The target was a CoA-binding domain-containing protein from Flavobacteriaceae, possibly represented here by a single domain. The binding site lay in the first part of its chain, where a strand and its flanking loops sit beside a helical stretch.

Target sequence: MINVHTVSLYLSPHRQQEYYNYIIELKPQRVLFNPGTENPEFSQLLTSSRIWWENACTIVLLSTNQYQT

The binder was a nanobody (VHH) of 126 residues, numbered sequentially along the chain, like the target, rather than by an antibody scheme.

Starting sequence: EVQLLESGGGLVQAGDSLRLSCAASGRTSDINDVGWFRQAPGKEREFVAAINWSGGSTYYADSVKGRFTISRDNAKNTVYLQMNSLKPEDTAIYYCAATPPVVITGRRNERVYLYWGQGTQVTVSS

All structures and binding outcomes were computed, and none was measured. At the start, CDR1 residues R27 and D30 formed salt bridges with target E18 and R15, respectively. CDR3 supplied the rest of the interface, lying against target Y19 and Y22 and pairing its backbone with target S8. Each design was made from the best so far, called the working design, and compared with it.

## Design 1: positions 105 and 109

T105->D and N109->V left predicted affinity about the same. D105 traded contact with target Y67 for packing on target V4 and H5 and hydrogen bonds to the backbone of H5 and T6. V109 lost the asparagine's hydrogen bond to the target I2 backbone. The pose shifted and the CDR1 salt bridges broke, so gains and losses may have cancelled. Neither mutation was kept.

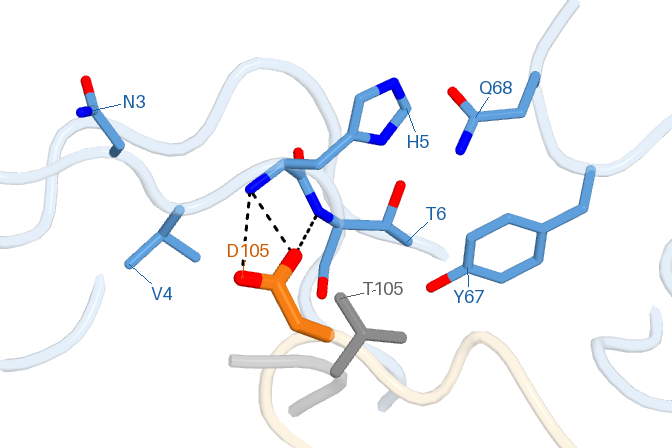
T105->D near target V4, H5, T6 and Y67, with the old side chain gray, the new one orange and target residues blue. In every panel, a dashed line is a polar contact in that particular model; the text counts only contacts that most of the models share.

## Design 2: positions 100 and 112

With P100->F and V112->Y, predicted affinity was far lower, and no reliable pose emerged. P100 had rested on target Y19 and Y22, while the V112 backbone bonded to Y22. The larger aromatic rings may have crowded this area.

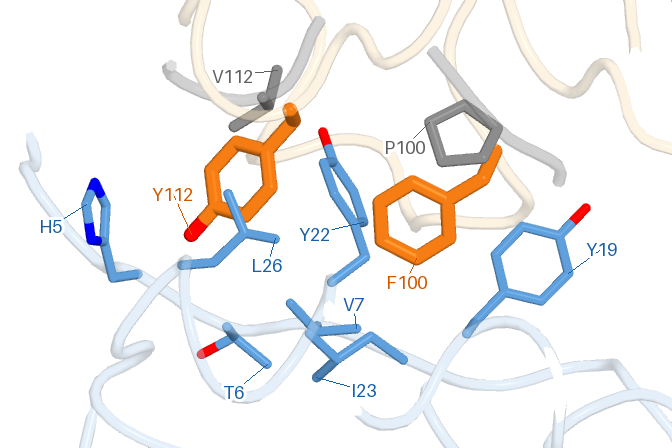
P100->F and V112->Y with target Y19, Y22, I23 and L26.

## Design 3: positions 27 and 101

R27->D with P101->D was expected to hurt badly, and the binder could not be placed with confidence. The first mutation put an acid where arginine had paired with target E18. The second put a charge where proline had covered target Y19. Either could have been costly.

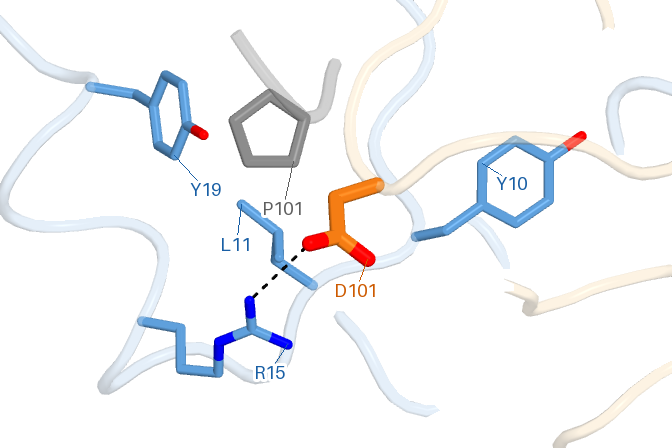
P101->D near target Y10, L11, R15 and Y19.

## Design 4: positions 27 and 109

The design carrying R27->Y and N109->G was predicted to bind far more weakly, with an uncertain pose. Tyrosine could not replace the salt bridge to target E18, and glycine had no side chain to reach target I2.

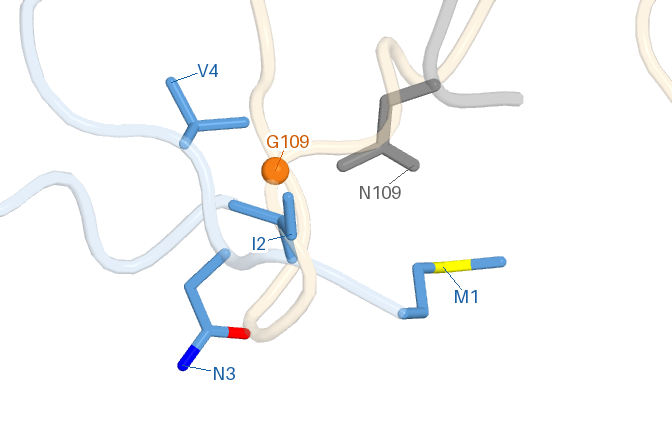
N109->G laid onto the earlier pose, beside target M1, I2, N3 and V4.

## Design 5: positions 101 and 112

P101->I and V112->I made little difference to predicted affinity. In a shifted pose, residue 101 moved from target Y19 to V7, Y22 and I23, and I112 preserved the backbone bond to target Y22. Binder V103, however, lost its hold on target S8 and Y10, perhaps offsetting the new packing. The working design stayed unchanged.

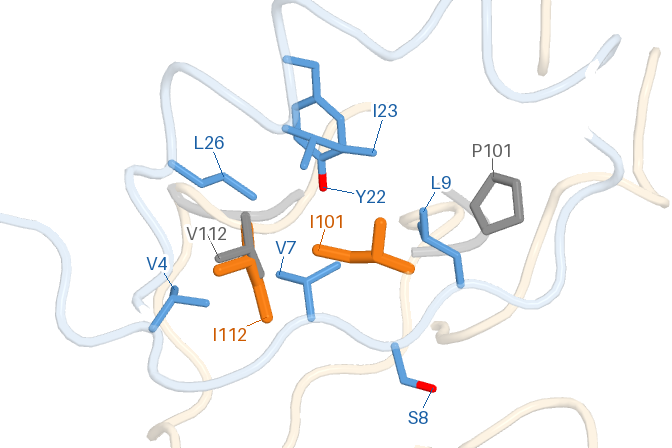
P101->I and V112->I near target V7, Y22 and I23, with the old binder laid onto the new pose.

## Design 6: positions 102 and 115

Predicted affinity was essentially unchanged by V102->L and Y115->F. Leucine reached beyond target V7 to L11, Y22 and I23, while residue 115 lost its faint contact with target Y19. The contacts did not explain why the broader packing brought no gain, and the pair was dropped.

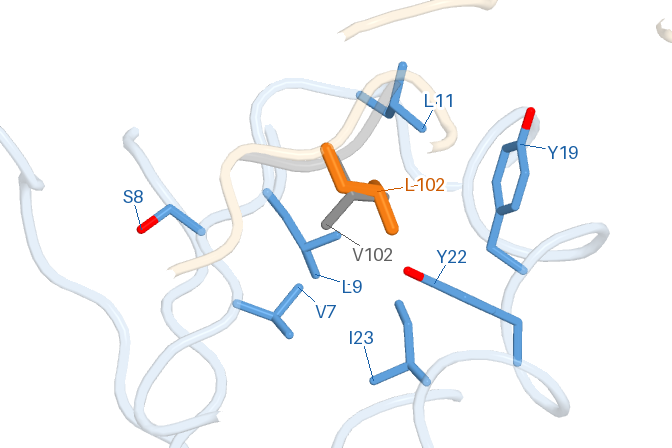
V102->L among target V7, L11, Y22 and I23.

## Design 7: positions 104 and 109

I104->T together with N109->V was predicted to bind more tightly. I104 had packed against target V7 and Y22, which the smaller threonine only grazed, and binder V102 now settled against target Y19, Y22 and I23. V109 replaced a hydrogen bond to target I2 with nonpolar contact. Less bulk at 104 may have let the loop seat better, although the two mutations were not separated. This became the working design.

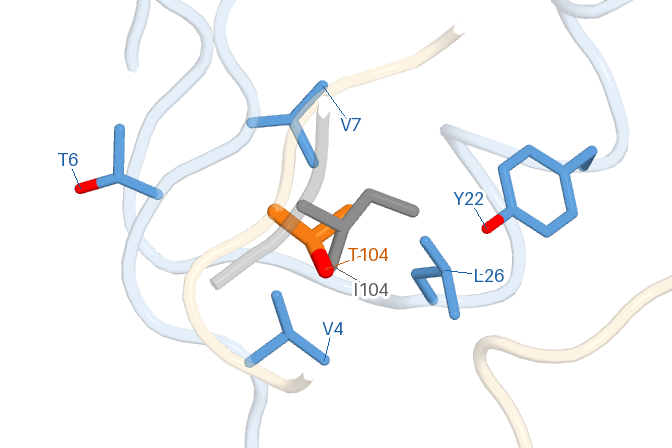
I104->T near target V4, T6, V7, Y22 and L26.

## Design 8: positions 100 and 105

P100->V and T105->K sharply lowered predicted affinity and left the pose in doubt. In the working design, P100 lay on target Y19 and Y22, and T105 bonded to the backbone of target H5 and T6. Losing proline's rigidity or threonine's hydroxyl might have unsettled the loop.

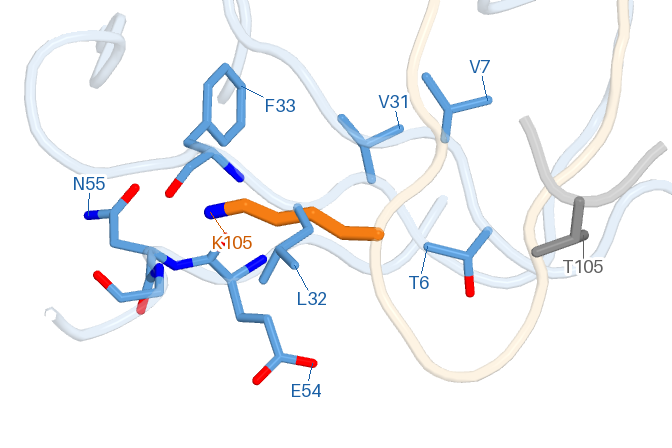
T105->K laid onto the earlier pose, with target T6, V7, L32 and F33.

## Design 9: positions 104 and 105

For T104->G and T105->S, the prediction was much weaker binding. G104 barely reached the target, and S105 bonded to target H5 and T6 through its backbone alone. The pose shifted, pulling binder P101 and V102 off target Y19. Removing two adjacent branched side chains may have made the loop too flexible.

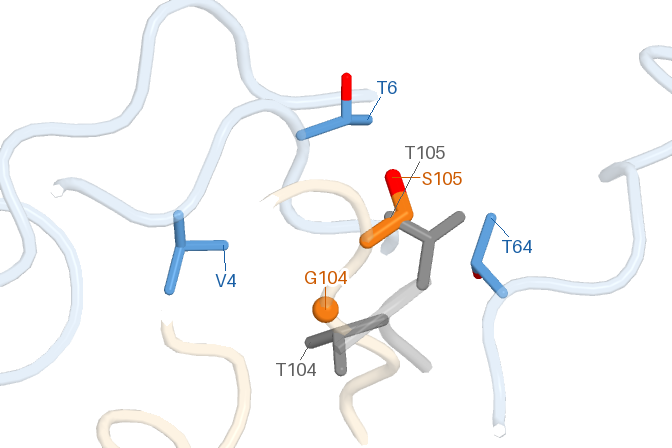
T104->G and T105->S near target V4 and T6, with the old binder laid onto the new pose.

## Design 10: positions 102 and 103

V102->I with V103->E was expected to help. I102 retained contact with target Y19, Y22 and I23, though not L9. E103 kept valine's backbone pairing with target S8 and its packing on Y10, and binder T105 gained contact with target Y67. Isoleucine may have filled the hydrophobic patch better, but the contacts changed too little to show a cause. Both mutations entered the working design.

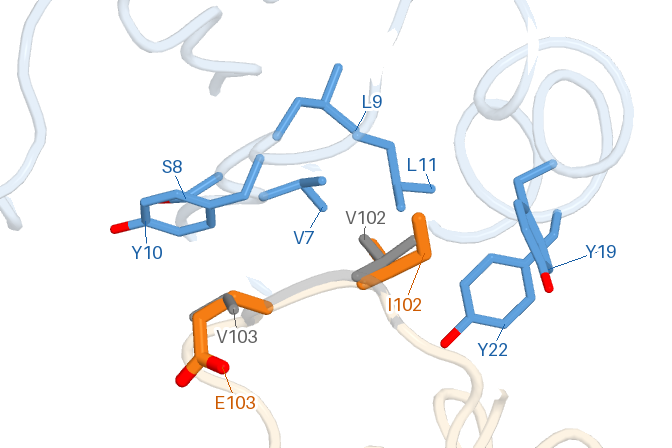
V102->I and V103->E with target S8, L9, Y10, Y19 and Y22.

## Design 11: positions 27 and 104

Predicted affinity fell steeply with R27->K and T104->D. Lysine lost the salt bridge to target E18 yet stayed near the like charge of target R15. D104 withdrew from target V4, V7 and L26, plausibly because a carboxylate suited those nonpolar neighbors poorly. Binder I102 also left target Y19 and I23.

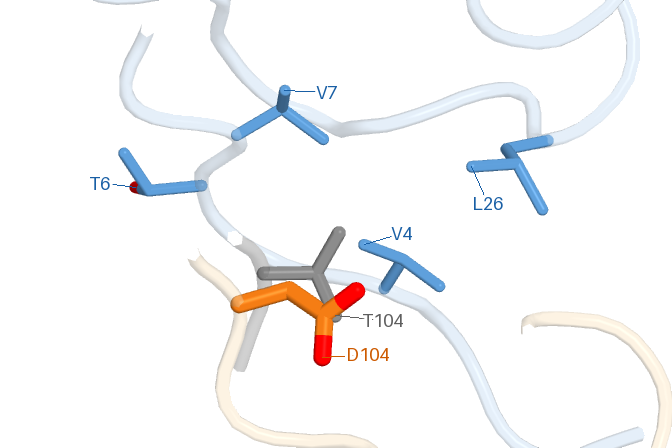
T104->D near target V4, T6, V7 and L26.

## Design 12: positions 103 and 105

The combination of E103->K and T105->V was expected to hurt greatly. K103 made the same contacts with target S8 and Y10, despite its opposite charge. V105 paired with the target backbone but lacked threonine's hydroxyl for bonding there, and lost packing on target T6 and Y67. Binder R111 also released target L26.

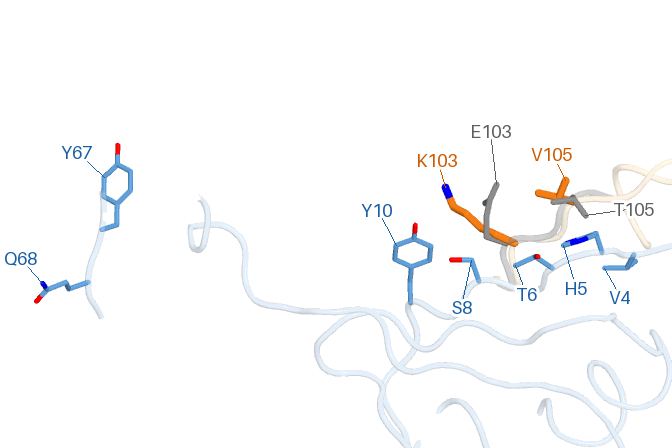
E103->K and T105->V with target H5, T6, S8, Y10 and Y67.

## Design 13: positions 100 and 106

P100->Q and G106->R gave much lower predicted affinity and no trustworthy pose. Glutamine replaced the ring that had lain on target Y19 and Y22, and arginine added bulk where glycine had just brushed target V4. As in designs 2 and 8, a second mutation prevented blaming the loss of proline alone.

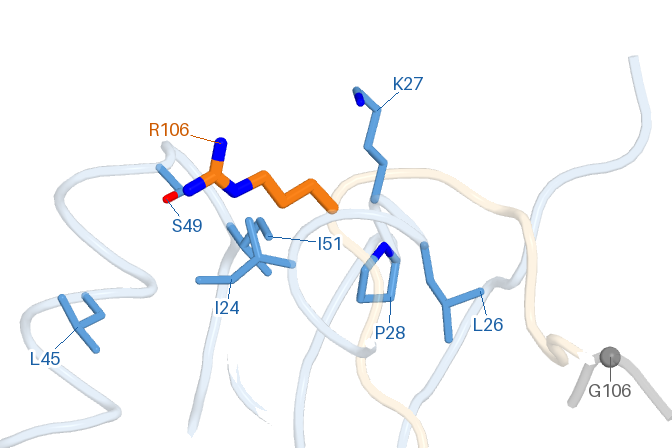
G106->R laid onto the earlier pose, with target I24, L26, K27 and P28.

## Design 14: positions 102 and 115

With I102->R and Y115->I, the binder was predicted to bind far more weakly, and its placement was unresolved. Y115 had made only marginal contact with target Y19. The likelier cause was therefore the charge introduced where I102 had nestled among target Y19, Y22 and I23.

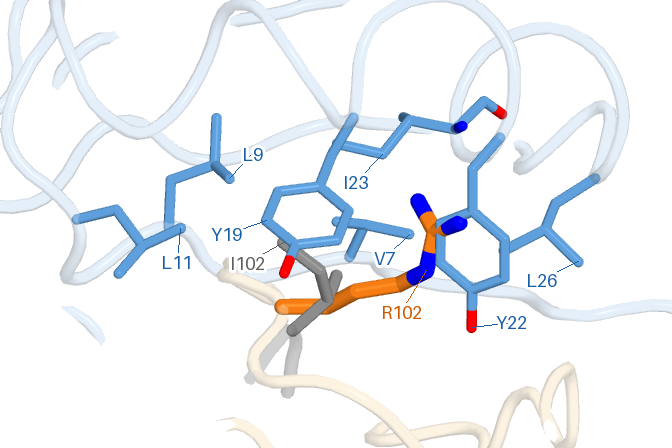
I102->R laid onto the earlier pose, among target V7, Y19, Y22 and I23.

## Design 15: positions 102 and 104

I102->V and T104->I, both returns to starting residues, lowered predicted affinity. Residue 102 slid from the target helix to V7 and L9, while I104 made only light contacts. Binder T105 lost its bond to target H5 and its contact with Y67. This suggested that the balance of sizes at 102 and 104 mattered.

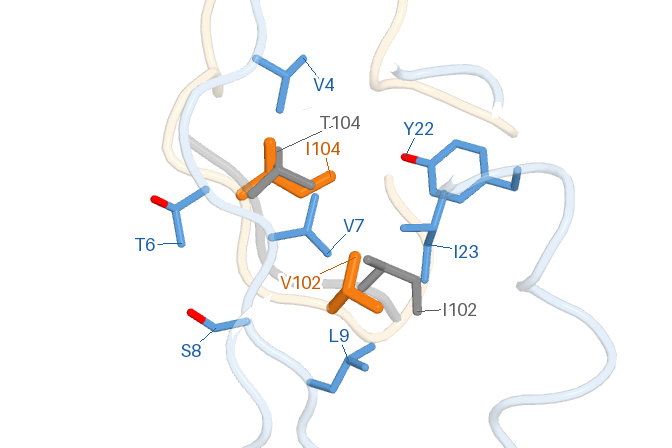
I102->V and T104->I with target V7, L9, Y22 and I23.

## Design 16: positions 103 and 105

Weaker binding was predicted for E103->A with T105->R. Both residues maintained backbone pairing with the target and picked up contact with target L62. Arginine, though, lost threonine's side-chain bonds to target H5 and T6 and its packing on T6 and Y67, which may have outweighed that gain.

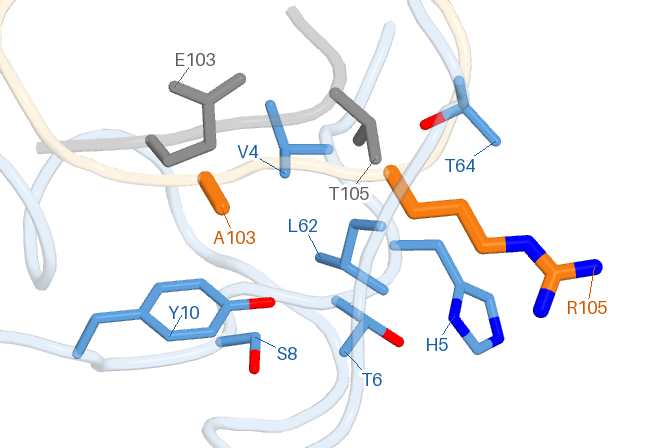
E103->A and T105->R with target H5, T6, S8, Y10 and L62.

## Design 17: positions 103 and 112

E103->W and V112->M were expected to hurt. Tryptophan found no partners beyond target S8 and Y10. M112 kept the backbone bond to target Y22 but packed on V4 instead of L26. Binder P101 lost target L11, and T105 loosened its hold on target H5 and T6, suggesting that the added bulk disturbed the loop.

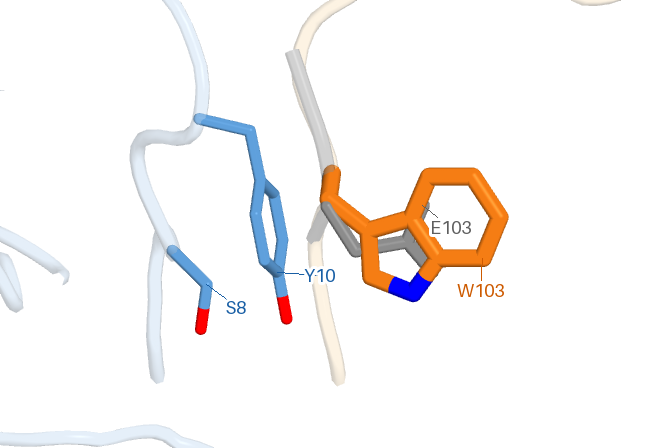
E103->W beside target S8 and Y10.

## Design 18: positions 105 and 109

T105->D and V109->I raised predicted affinity. D105 bonded to the backbone of target H5 and T6 and packed on H5, giving up backbone pairing with T6 and packing on T6 and Y67. I109 extended valine's contact with target I2 to N3 and V4. The same aspartate had brought no net gain in design 1, so its value may have depended on its neighbors, or isoleucine may have supplied the benefit. Both mutations were kept.

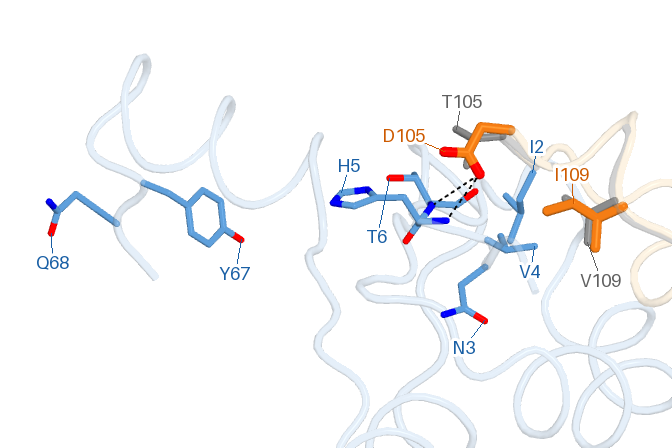
T105->D and V109->I with target I2, N3, V4, H5 and T6.

## The final design

Design 18 was the best overall. It carried V102->I, V103->E, I104->T, T105->D and N109->I, and was predicted to bind far more tightly than the starting nanobody, with a confidently modelled interface.

Final sequence: EVQLLESGGGLVQAGDSLRLSCAASGRTSDINDVGWFRQAPGKEREFVAAINWSGGSTYYADSVKGRFTISRDNAKNTVYLQMNSLKPEDTAIYYCAATPPIETDGRRIERVYLYWGQGTQVTVSS

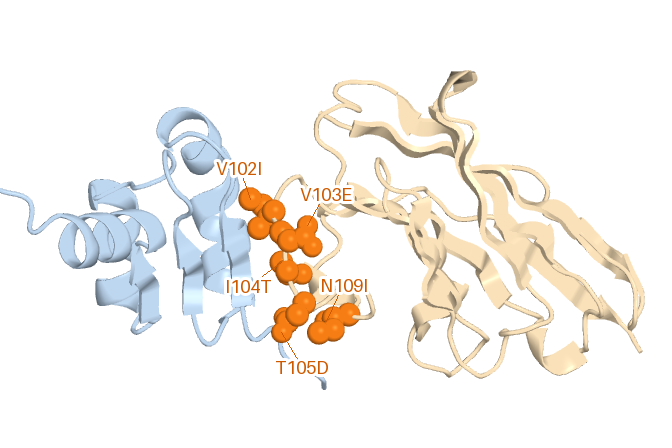
The final complex, with the target pale blue, the binder pale orange and side chains that differ from the start as orange spheres.

Because mutations came in pairs, the preferences at single positions remained inferences. Against the target helix, the predictions favored compact nonpolar residues: P100, P101 and I102 covering target Y19, Y22 and I23, supported by binder R111, V112 and L114 around target Y22 and L26. In CDR1 they favored retaining R27 opposite target E18, alongside the salt bridge from D30 to target R15.

Along the target strand, they favored glutamate at 103, with its backbone paired to target S8, a modest uncharged threonine at 104, and aspartate or threonine at 105 to bond with the backbone of target H5 and T6. A branched hydrophobic residue at 109 suited target I2, N3 and V4. The predictions argued against replacing R27 or P100, placing charge at 101, 102 or 104, using glycine at 104, putting a basic residue at 103 or 105, and adding a large side chain at 112.